A tyrosine on a β-strand, followed along the chain by a lysine and an arginine, marked the binding site on a Nudix hydrolase domain-containing protein from a Planctomycetota bacterium.

Target sequence: METIASQIEAVIGVWFKNGRTLYVKRSDRMENYPNVWSLLSIQFTPEELPDFTDLEEVQEVMDRMSKERLGEVPVRLIHYLKSARCSDNPMQVPVTLHLYQIELESEPELNPEYYVDCEWFTPEEYTKVSENATCGLCMRMWSDYCYQRGLSKTRFAPRVGQDDEQ

Starting minibinder, 70 residues: RVTIEAKNPDFEVSEIELLEATENYIVLEIQVEDKDGKTAEQEVYVAKNGEETLEFEVDGQEVDVVIRYN

Here is the predicted structure of the unmutated complex.
């Protein structure tokens, strides 16, 4: 059965400096990956963001993310970093993720429907607080990016499946 | 505005990474993936208002990817 007619696209915001990245812990009310430390993100539709490389268009999606999840803290878009498509996932539909470097102008006010905690971690600290918890596709992408760019010595977000122990 | 198109339906653009951007050009790393999950990657330099074509070969099959920067 072909499932291409339905796909998921999301923007991901990473705020990193001094070897640390800001993570958010997903609420247990979320359908996917409850109670997992992850990154700021929000899904969008093709009509909402026709050009993921146009930062002015992306800004509108990031503003919606902040209004919905972060108490409307202003989000500053710095750079587009990477996009990746994943067809092999638990949701059985294509997922495309777009990664951006961002900054928040102040500490976010978390909406507990989505996020219950917010903290800065190094890769080693993230591994410790995650303790082999399943990670989402966003974390896989960020971990690979960090490793490939020398920001981390390891791929600190474990793969689901055969490589869970590493 | 950047457009990226694979000219072979047996391939998809599976990753795009921005390596450098200025008002006059961009540098991207493009990965393509065939239906078996095999991949290949190349970097491309595209001038503003320019167009470049990358040629990939994966397992004996070829795909061209056209990148435009407007």
């Amino acid at each position: 059965m072909e499932t291409i007619a339905s796909q998921i696209e999301a923007v991901i915001g990473v705020w990193f400096k001094n070897g640390r990245t800001l993570y958010v812990k997903r609420s247990d009310r979320m359908e996917n990956y409850p109670n997992v430390w992850s990154l700021l993100s929000i899904q969008f539709t093709p009509e909402e963001l026709p050009d993921f490389t146009d930062l002015e268009e992306v800004q509108e999606v990031m503003d919606r993310m902040s209004k919905e999840r972060l108490g409307e803290v202003p989000v500053r878009l710095i750079h587009y970093l990477k996009s990746a498509r994943c067809s092999d996932n638990p949701m059985q539909v294509p997922v495309t993720l777009h990664l951006y470097q961002i900054e928040l102008e102040s500490e976010p006010e978390l909406n507990p429907e989505y996020y219950v905690d917010c903290e800065w971690f190094t890769p080693e600290e993230y591994t410790k607080v995650s303790e082999n918890a399943t990670c989402g596709l966003c974390m896989r992408m960020w971990s690979d990016y960090c490793y490939q760019r020398g920001l981390s010595k390891t791929r600190f977000a474990p793969r689901v499946g055969q490589d869970d122990e590493q | 505005r950047v457009t990226i198109e694979a000219k072979n339906p047996d391939f998809e653009v599976s990753e795009i990474e921005l390596l450098e951007a200025t008002e006059n050009y961009i540098v991207l790393e493009i990965q393509v993936e065939d239906k078996d999950g095999k991949t290949a990657e190349q970097e491309v330099y595209v001038a503003k208002n320019g167009e470049e074509t990358l040629e990939f070969e994966v397992d004996g099959q070829e795909v061209d990817v056209v990148i435009r920067y407007n």

Every structure and binding outcome described here came from computational prediction, and none was measured.

At the start, the binder's second strand paired with the target's strand, with backbone hydrogen bonds joining binder Ser14, Ile16 and Leu18 to target Arg85, Ser83 and Leu81, respectively. Each design was made from the incumbent, the best design up to that point.

## Design 1: position 15

Histidine went in place of binder Glu15, which formed a salt bridge with target Lys82 and lay against Ala84. The variant was predicted to be a far worse binder than the incumbent. It had no reliable placement on the target, perhaps because a mostly neutral histidine could not replace the charge pair.

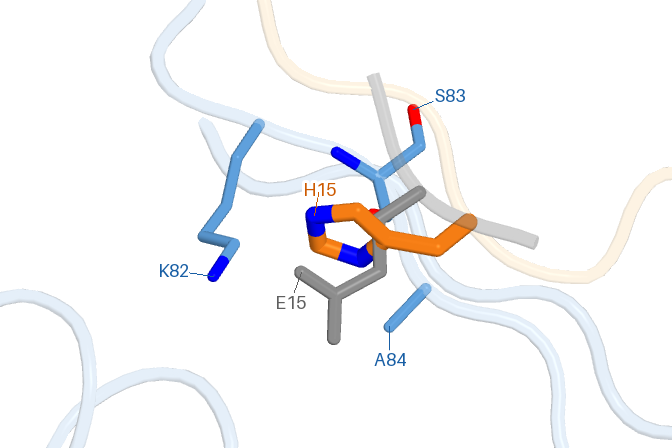
Histidine (orange) in place of binder Glu15 (gray), with target Lys82, Ser83 and Ala84 (blue). The close-ups each come from a single predicted structure, whose polar contacts are dashed; a bond that most other predictions lack is treated as absent in the text.

## Design 2: position 15

Phenylalanine went in place of the same Glu15, the partner of target Lys82. With this mutation, predicted affinity fell steeply, and no dependable binding mode emerged. Both ring replacements suggested that the lysine favored a negative partner, and the glutamate stayed.

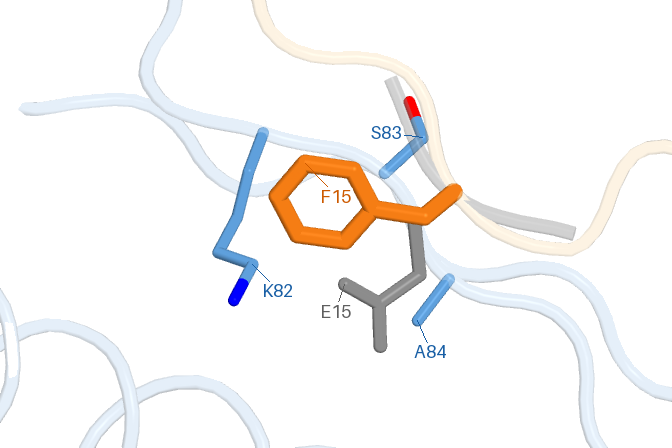
Phenylalanine in place of binder Glu15, beside target Lys82, Ser83 and Ala84.

## Design 3: position 16

Serine went in place of binder Ile16, whose backbone hydrogen-bonded to target Tyr80 and Ser83. In the model, the variant looked like a far worse binder than the incumbent and was dropped. Its position on the target was uncertain. Serine can make the same backbone bonds, so the loss probably lay in isoleucine's nonpolar bulk or its preference for strands.

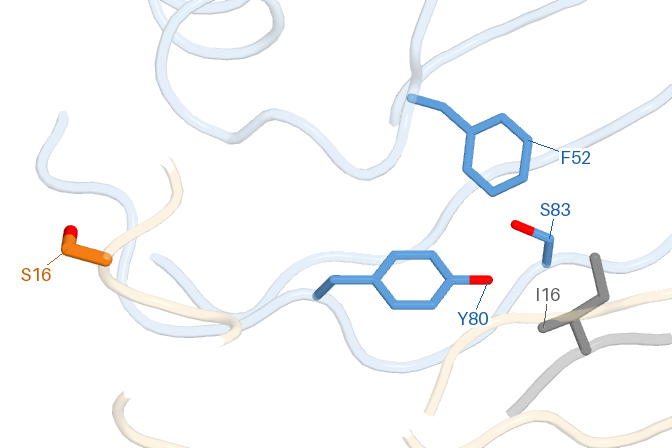
Serine in place of binder Ile16, laid onto the earlier pose, with target Phe52, Tyr80 and Ser83.

## Design 4: position 28

Phenylalanine went in place of Leu28, on the binder's third strand, which had no consistent target contact. Relative to the incumbent, this strengthened the predicted association, and the mutation was carried forward. The ring only grazed target Tyr80. It may have extended the nonpolar surface beside the paired strands, though so light a contact explained little.

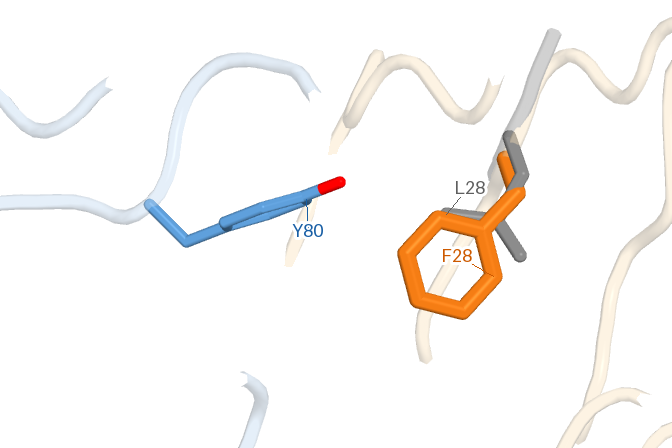
Phenylalanine in place of binder Leu28, near target Tyr80.

## Design 5: position 16

Glutamate went in place of binder Ile16, which now rested on target Phe52 while keeping its backbone bonds to Tyr80 and Ser83. The prediction classed the mutation as strongly affinity-reducing, and the incumbent stood. No convincing complex formed, plausibly because a charge is costly to bury against a phenyl ring.

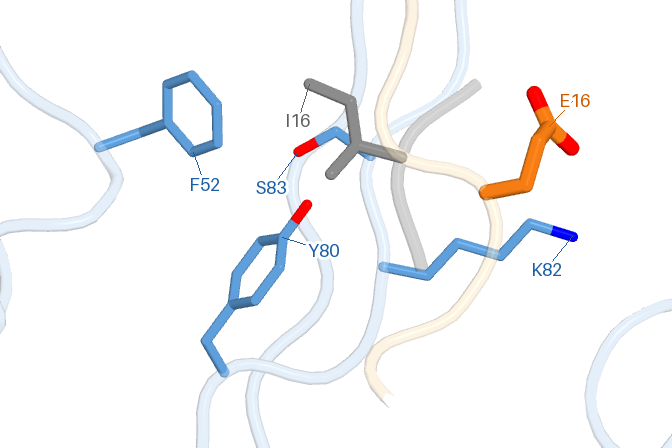
Glutamate in place of binder Ile16, laid onto the earlier pose, with target Phe52, Tyr80, Lys82 and Ser83.

## Design 6: position 17

Tyrosine went in place of Glu17, on the binder's pairing strand, which formed a salt bridge with target Arg149. Incorporating it reduced predicted affinity, so the glutamate was retained. The tyrosine lay against target Lys82 and Tyr145, and binder Ile16 gained packing against target Ser83. The added contact apparently did not repay the lost charge pair.

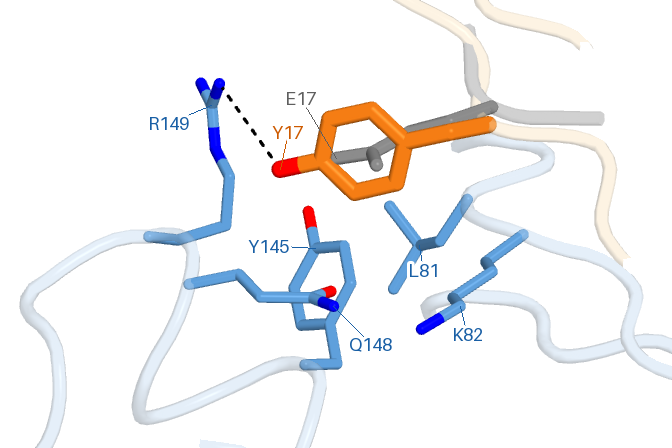
Tyrosine in place of binder Glu17, with target Lys82, Tyr145 and Arg149 among its neighbors.

## Design 7: position 2

Tyrosine went in place of Val2, on the binder's first strand, which brushed target Asp51 and Thr53. The variant was computed to be a worse binder than the incumbent and was set aside. It could not be placed with confidence; the larger side chain may have fitted poorly beside this target loop.

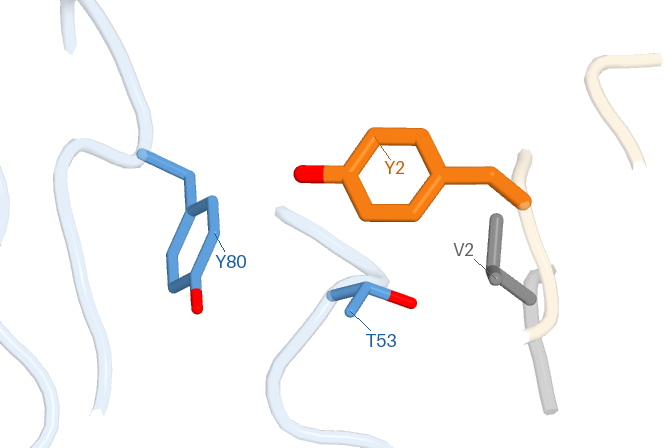
Tyrosine in place of binder Val2, with target Thr53 and Tyr80.

## Design 8: positions 17 and 28

The binder received alanine in place of Glu17, the partner of target Arg149, and aspartate in place of Phe28, which grazed target Tyr80. Its predicted affinity fell sharply, and neither mutation was kept. The binding mode was unresolved. Losing a salt bridge and exchanging a ring for a charge could each have hurt, but their effects were not separated.

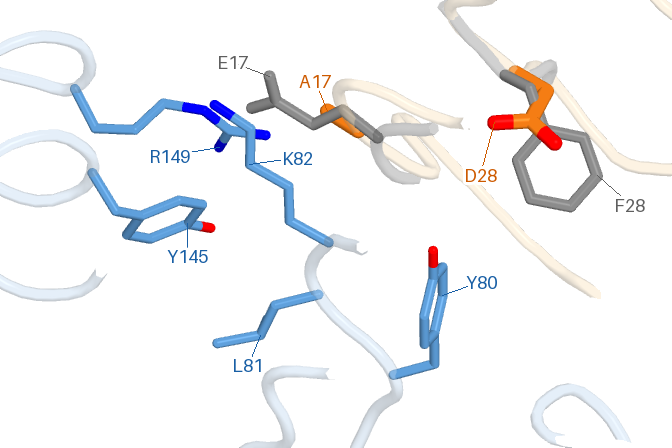
Alanine in place of binder Glu17 and aspartate in place of Phe28, laid onto the earlier pose, with target Tyr80, Lys82 and Arg149.

## Design 9: positions 13 and 20

On the binder's second strand, isoleucine went in place of Val13, which lightly touched target Arg85, and glycine in place of Glu20, which had no lasting contact. The modelled variant looked like a worse binder than the incumbent and was discarded. Contacts at both positions were unchanged and offered no explanation. Glycine may have loosened the strand, but neither mutation was tested alone.

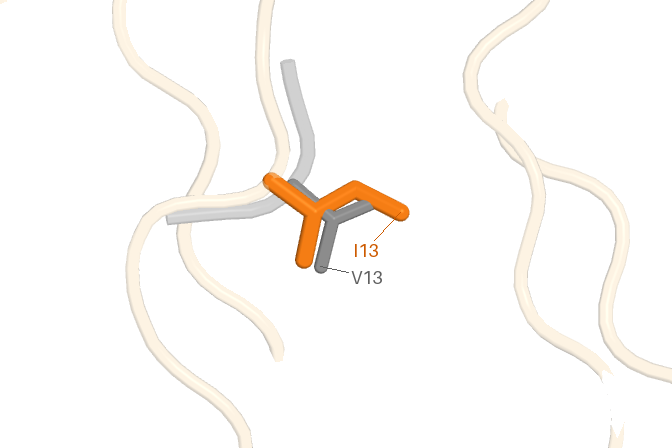
Isoleucine in place of binder Val13, with no target residue near enough to draw.

## Design 10: positions 16 and 28

Methionine went in place of binder Ile16, which sat on target Phe52, and arginine in place of binder Phe28, beside target Tyr80. Relative to the incumbent, the pair greatly weakened the predicted association and was not adopted. No trustworthy arrangement emerged. A flexible, unbranched side chain at 16, a charge at 28, or both could have been responsible.

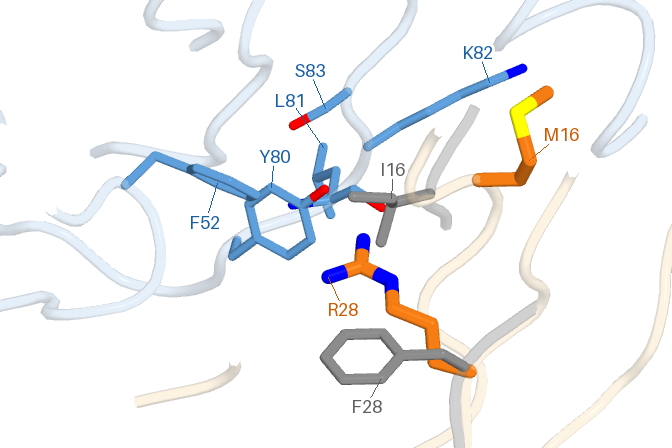
Methionine in place of binder Ile16 and arginine in place of Phe28, laid onto the earlier pose, with target Phe52, Tyr80 and Ser83.

## Design 11: position 18

Glutamine went in place of binder Leu18, which leaned on target Tyr80 and paired with the backbone of Leu81. The prediction classed this as affinity-enhancing, and the variant became the incumbent. Glutamine kept both interactions and added a hydrogen bond to the backbone of target Tyr80. Its amide, a group that leucine lacks, probably supplied the gain.

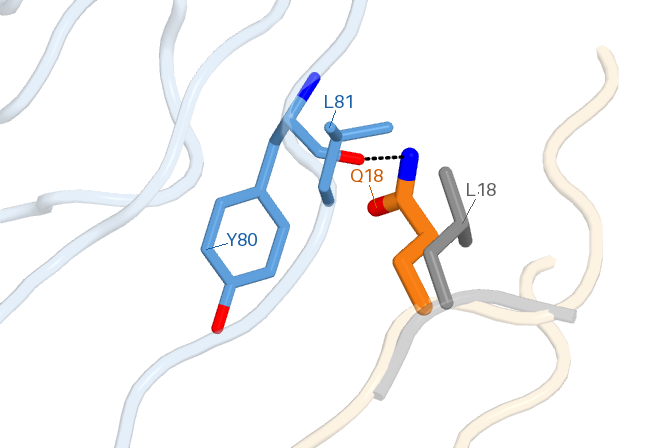
Glutamine in place of binder Leu18, with target Tyr80 and Leu81.

## Design 12: position 14

Arginine went in place of binder Ser14, whose backbone paired with target Arg85. Incorporating it cut predicted affinity severely, and serine remained. The binder had no well-defined position, possibly because the long, positive side chain crowded the interface or repelled the target's arginine.

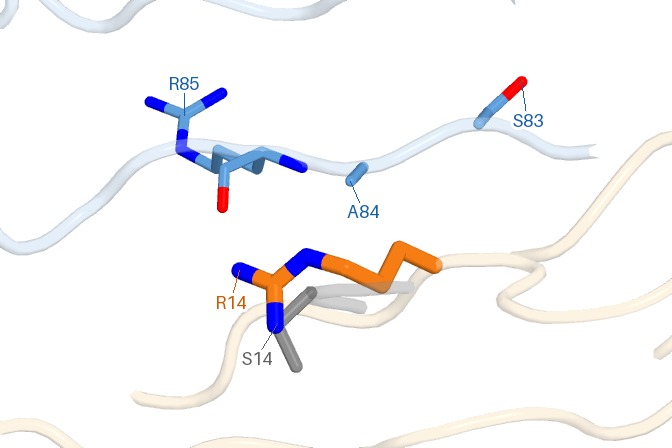
Arginine in place of binder Ser14, laid onto the earlier pose, with target Ser83, Ala84 and Arg85.

## Design 13: position 33

Tryptophan went in place of Glu33, on the binder's third strand, which did not regularly touch the target. The variant was predicted to be a far worse binder than the incumbent and went no further. It yielded no reliable complex, and no lost contact at this position accounted for that.

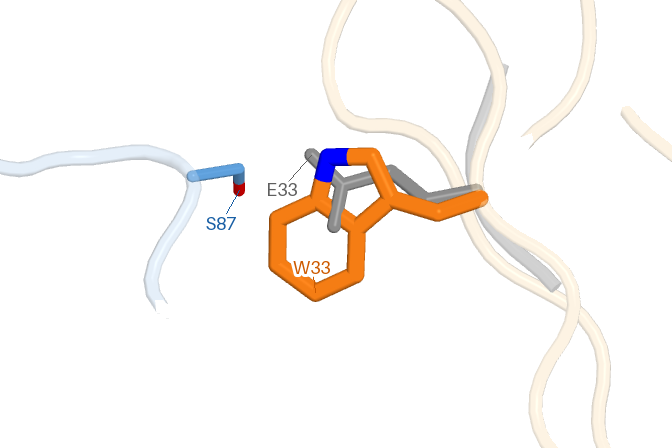
Tryptophan in place of binder Glu33, laid onto the earlier pose, near target Ser87.

## Design 14: position 16

Serine went in place of Ile16 again, now in a binder carrying Phe28 and Gln18. The isoleucine lay on target Phe52 and paired with the backbone of Ser83. Predicted affinity fell heavily, and the incumbent held. Placement was again uncertain, suggesting that the intervening gains had not removed the need for isoleucine's bulk or shape.

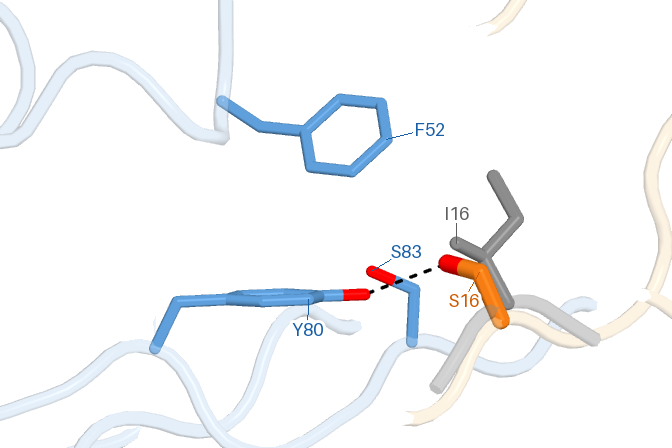
Serine in place of binder Ile16, with target Phe52, Tyr80 and Ser83.

## Design 15: position 41

Serine went in place of Glu41, on the binder's fourth strand, which made no stable target contact. In the model, the variant looked like a better binder than the incumbent and replaced it. The serine made no stable contact either, so the contacts left the gain unexplained.

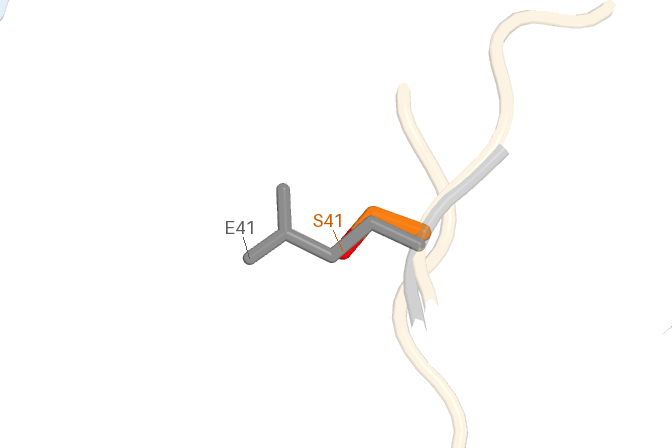
Serine in place of binder Glu41, with no target residue near enough to draw.

## Design 16: positions 12 and 26

Tyrosine went in place of binder Glu12, which lay against target Arg85 in a salt bridge, and lysine in place of binder Ile26, a third-strand residue without a regular contact. Relative to the incumbent, the pair strengthened the predicted association, and both were kept. Tyr12 packed against target Arg85 and hydrogen-bonded to it, while Lys26 hydrogen-bonded to the backbone and side chain of target Thr53. Aromatic rings suit arginine's flat end, and lysine has the reach to meet a nearby loop, so either or both may have helped.

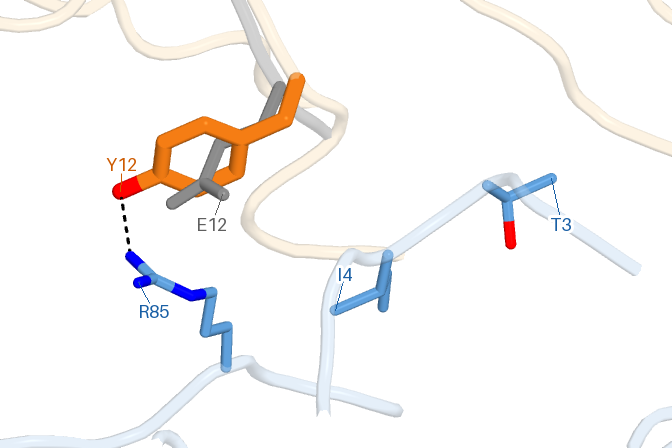
Tyrosine in place of binder Glu12, with target Thr3, Ile4 and Arg85.

## What the predictions favored

Design 16 was the best overall and was predicted to bind far better than the start. It carried Tyr12, Gln18, Lys26, Phe28 and Ser41, and its interface was modelled with confidence.

Final sequence: RVTIEAKNPDFYVSEIEQLEATENYKVFEIQVEDKDGKTASQEVYVAKNGEETLEFEVDGQEVDVVIRYN

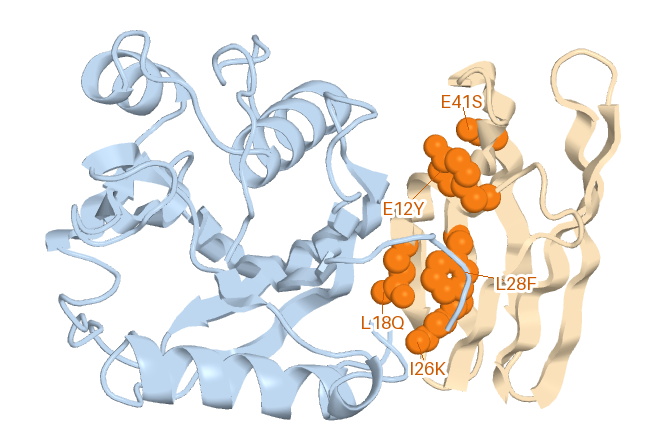
The final complex, with the target pale blue, the binder pale orange and side chains differing from the start as orange spheres.

The predictions favored a binder strand, residues 12 to 18, paired with target residues 80 to 85. Along it, they preferred a branched, nonpolar Ile16 against target Phe52 and Ile4, flanked by acidic Glu15 and Glu17 facing target Lys82 and Arg149. Serine suited position 14 better than arginine, and glutamine at 18 offered both packing and hydrogen bonding to target Tyr80.

Around that core, they favored an aromatic Phe28, which ended up against target Thr53, the combination of Tyr12 and Lys26, and, for unclear reasons, Ser41. They argued against trading Glu15 or Glu17 for a ring, making position 16 polar, or adding bulk at 2, 14 or 33. Charge at 28 and glycine at 20 were also suspect, though each was seen only alongside another mutation.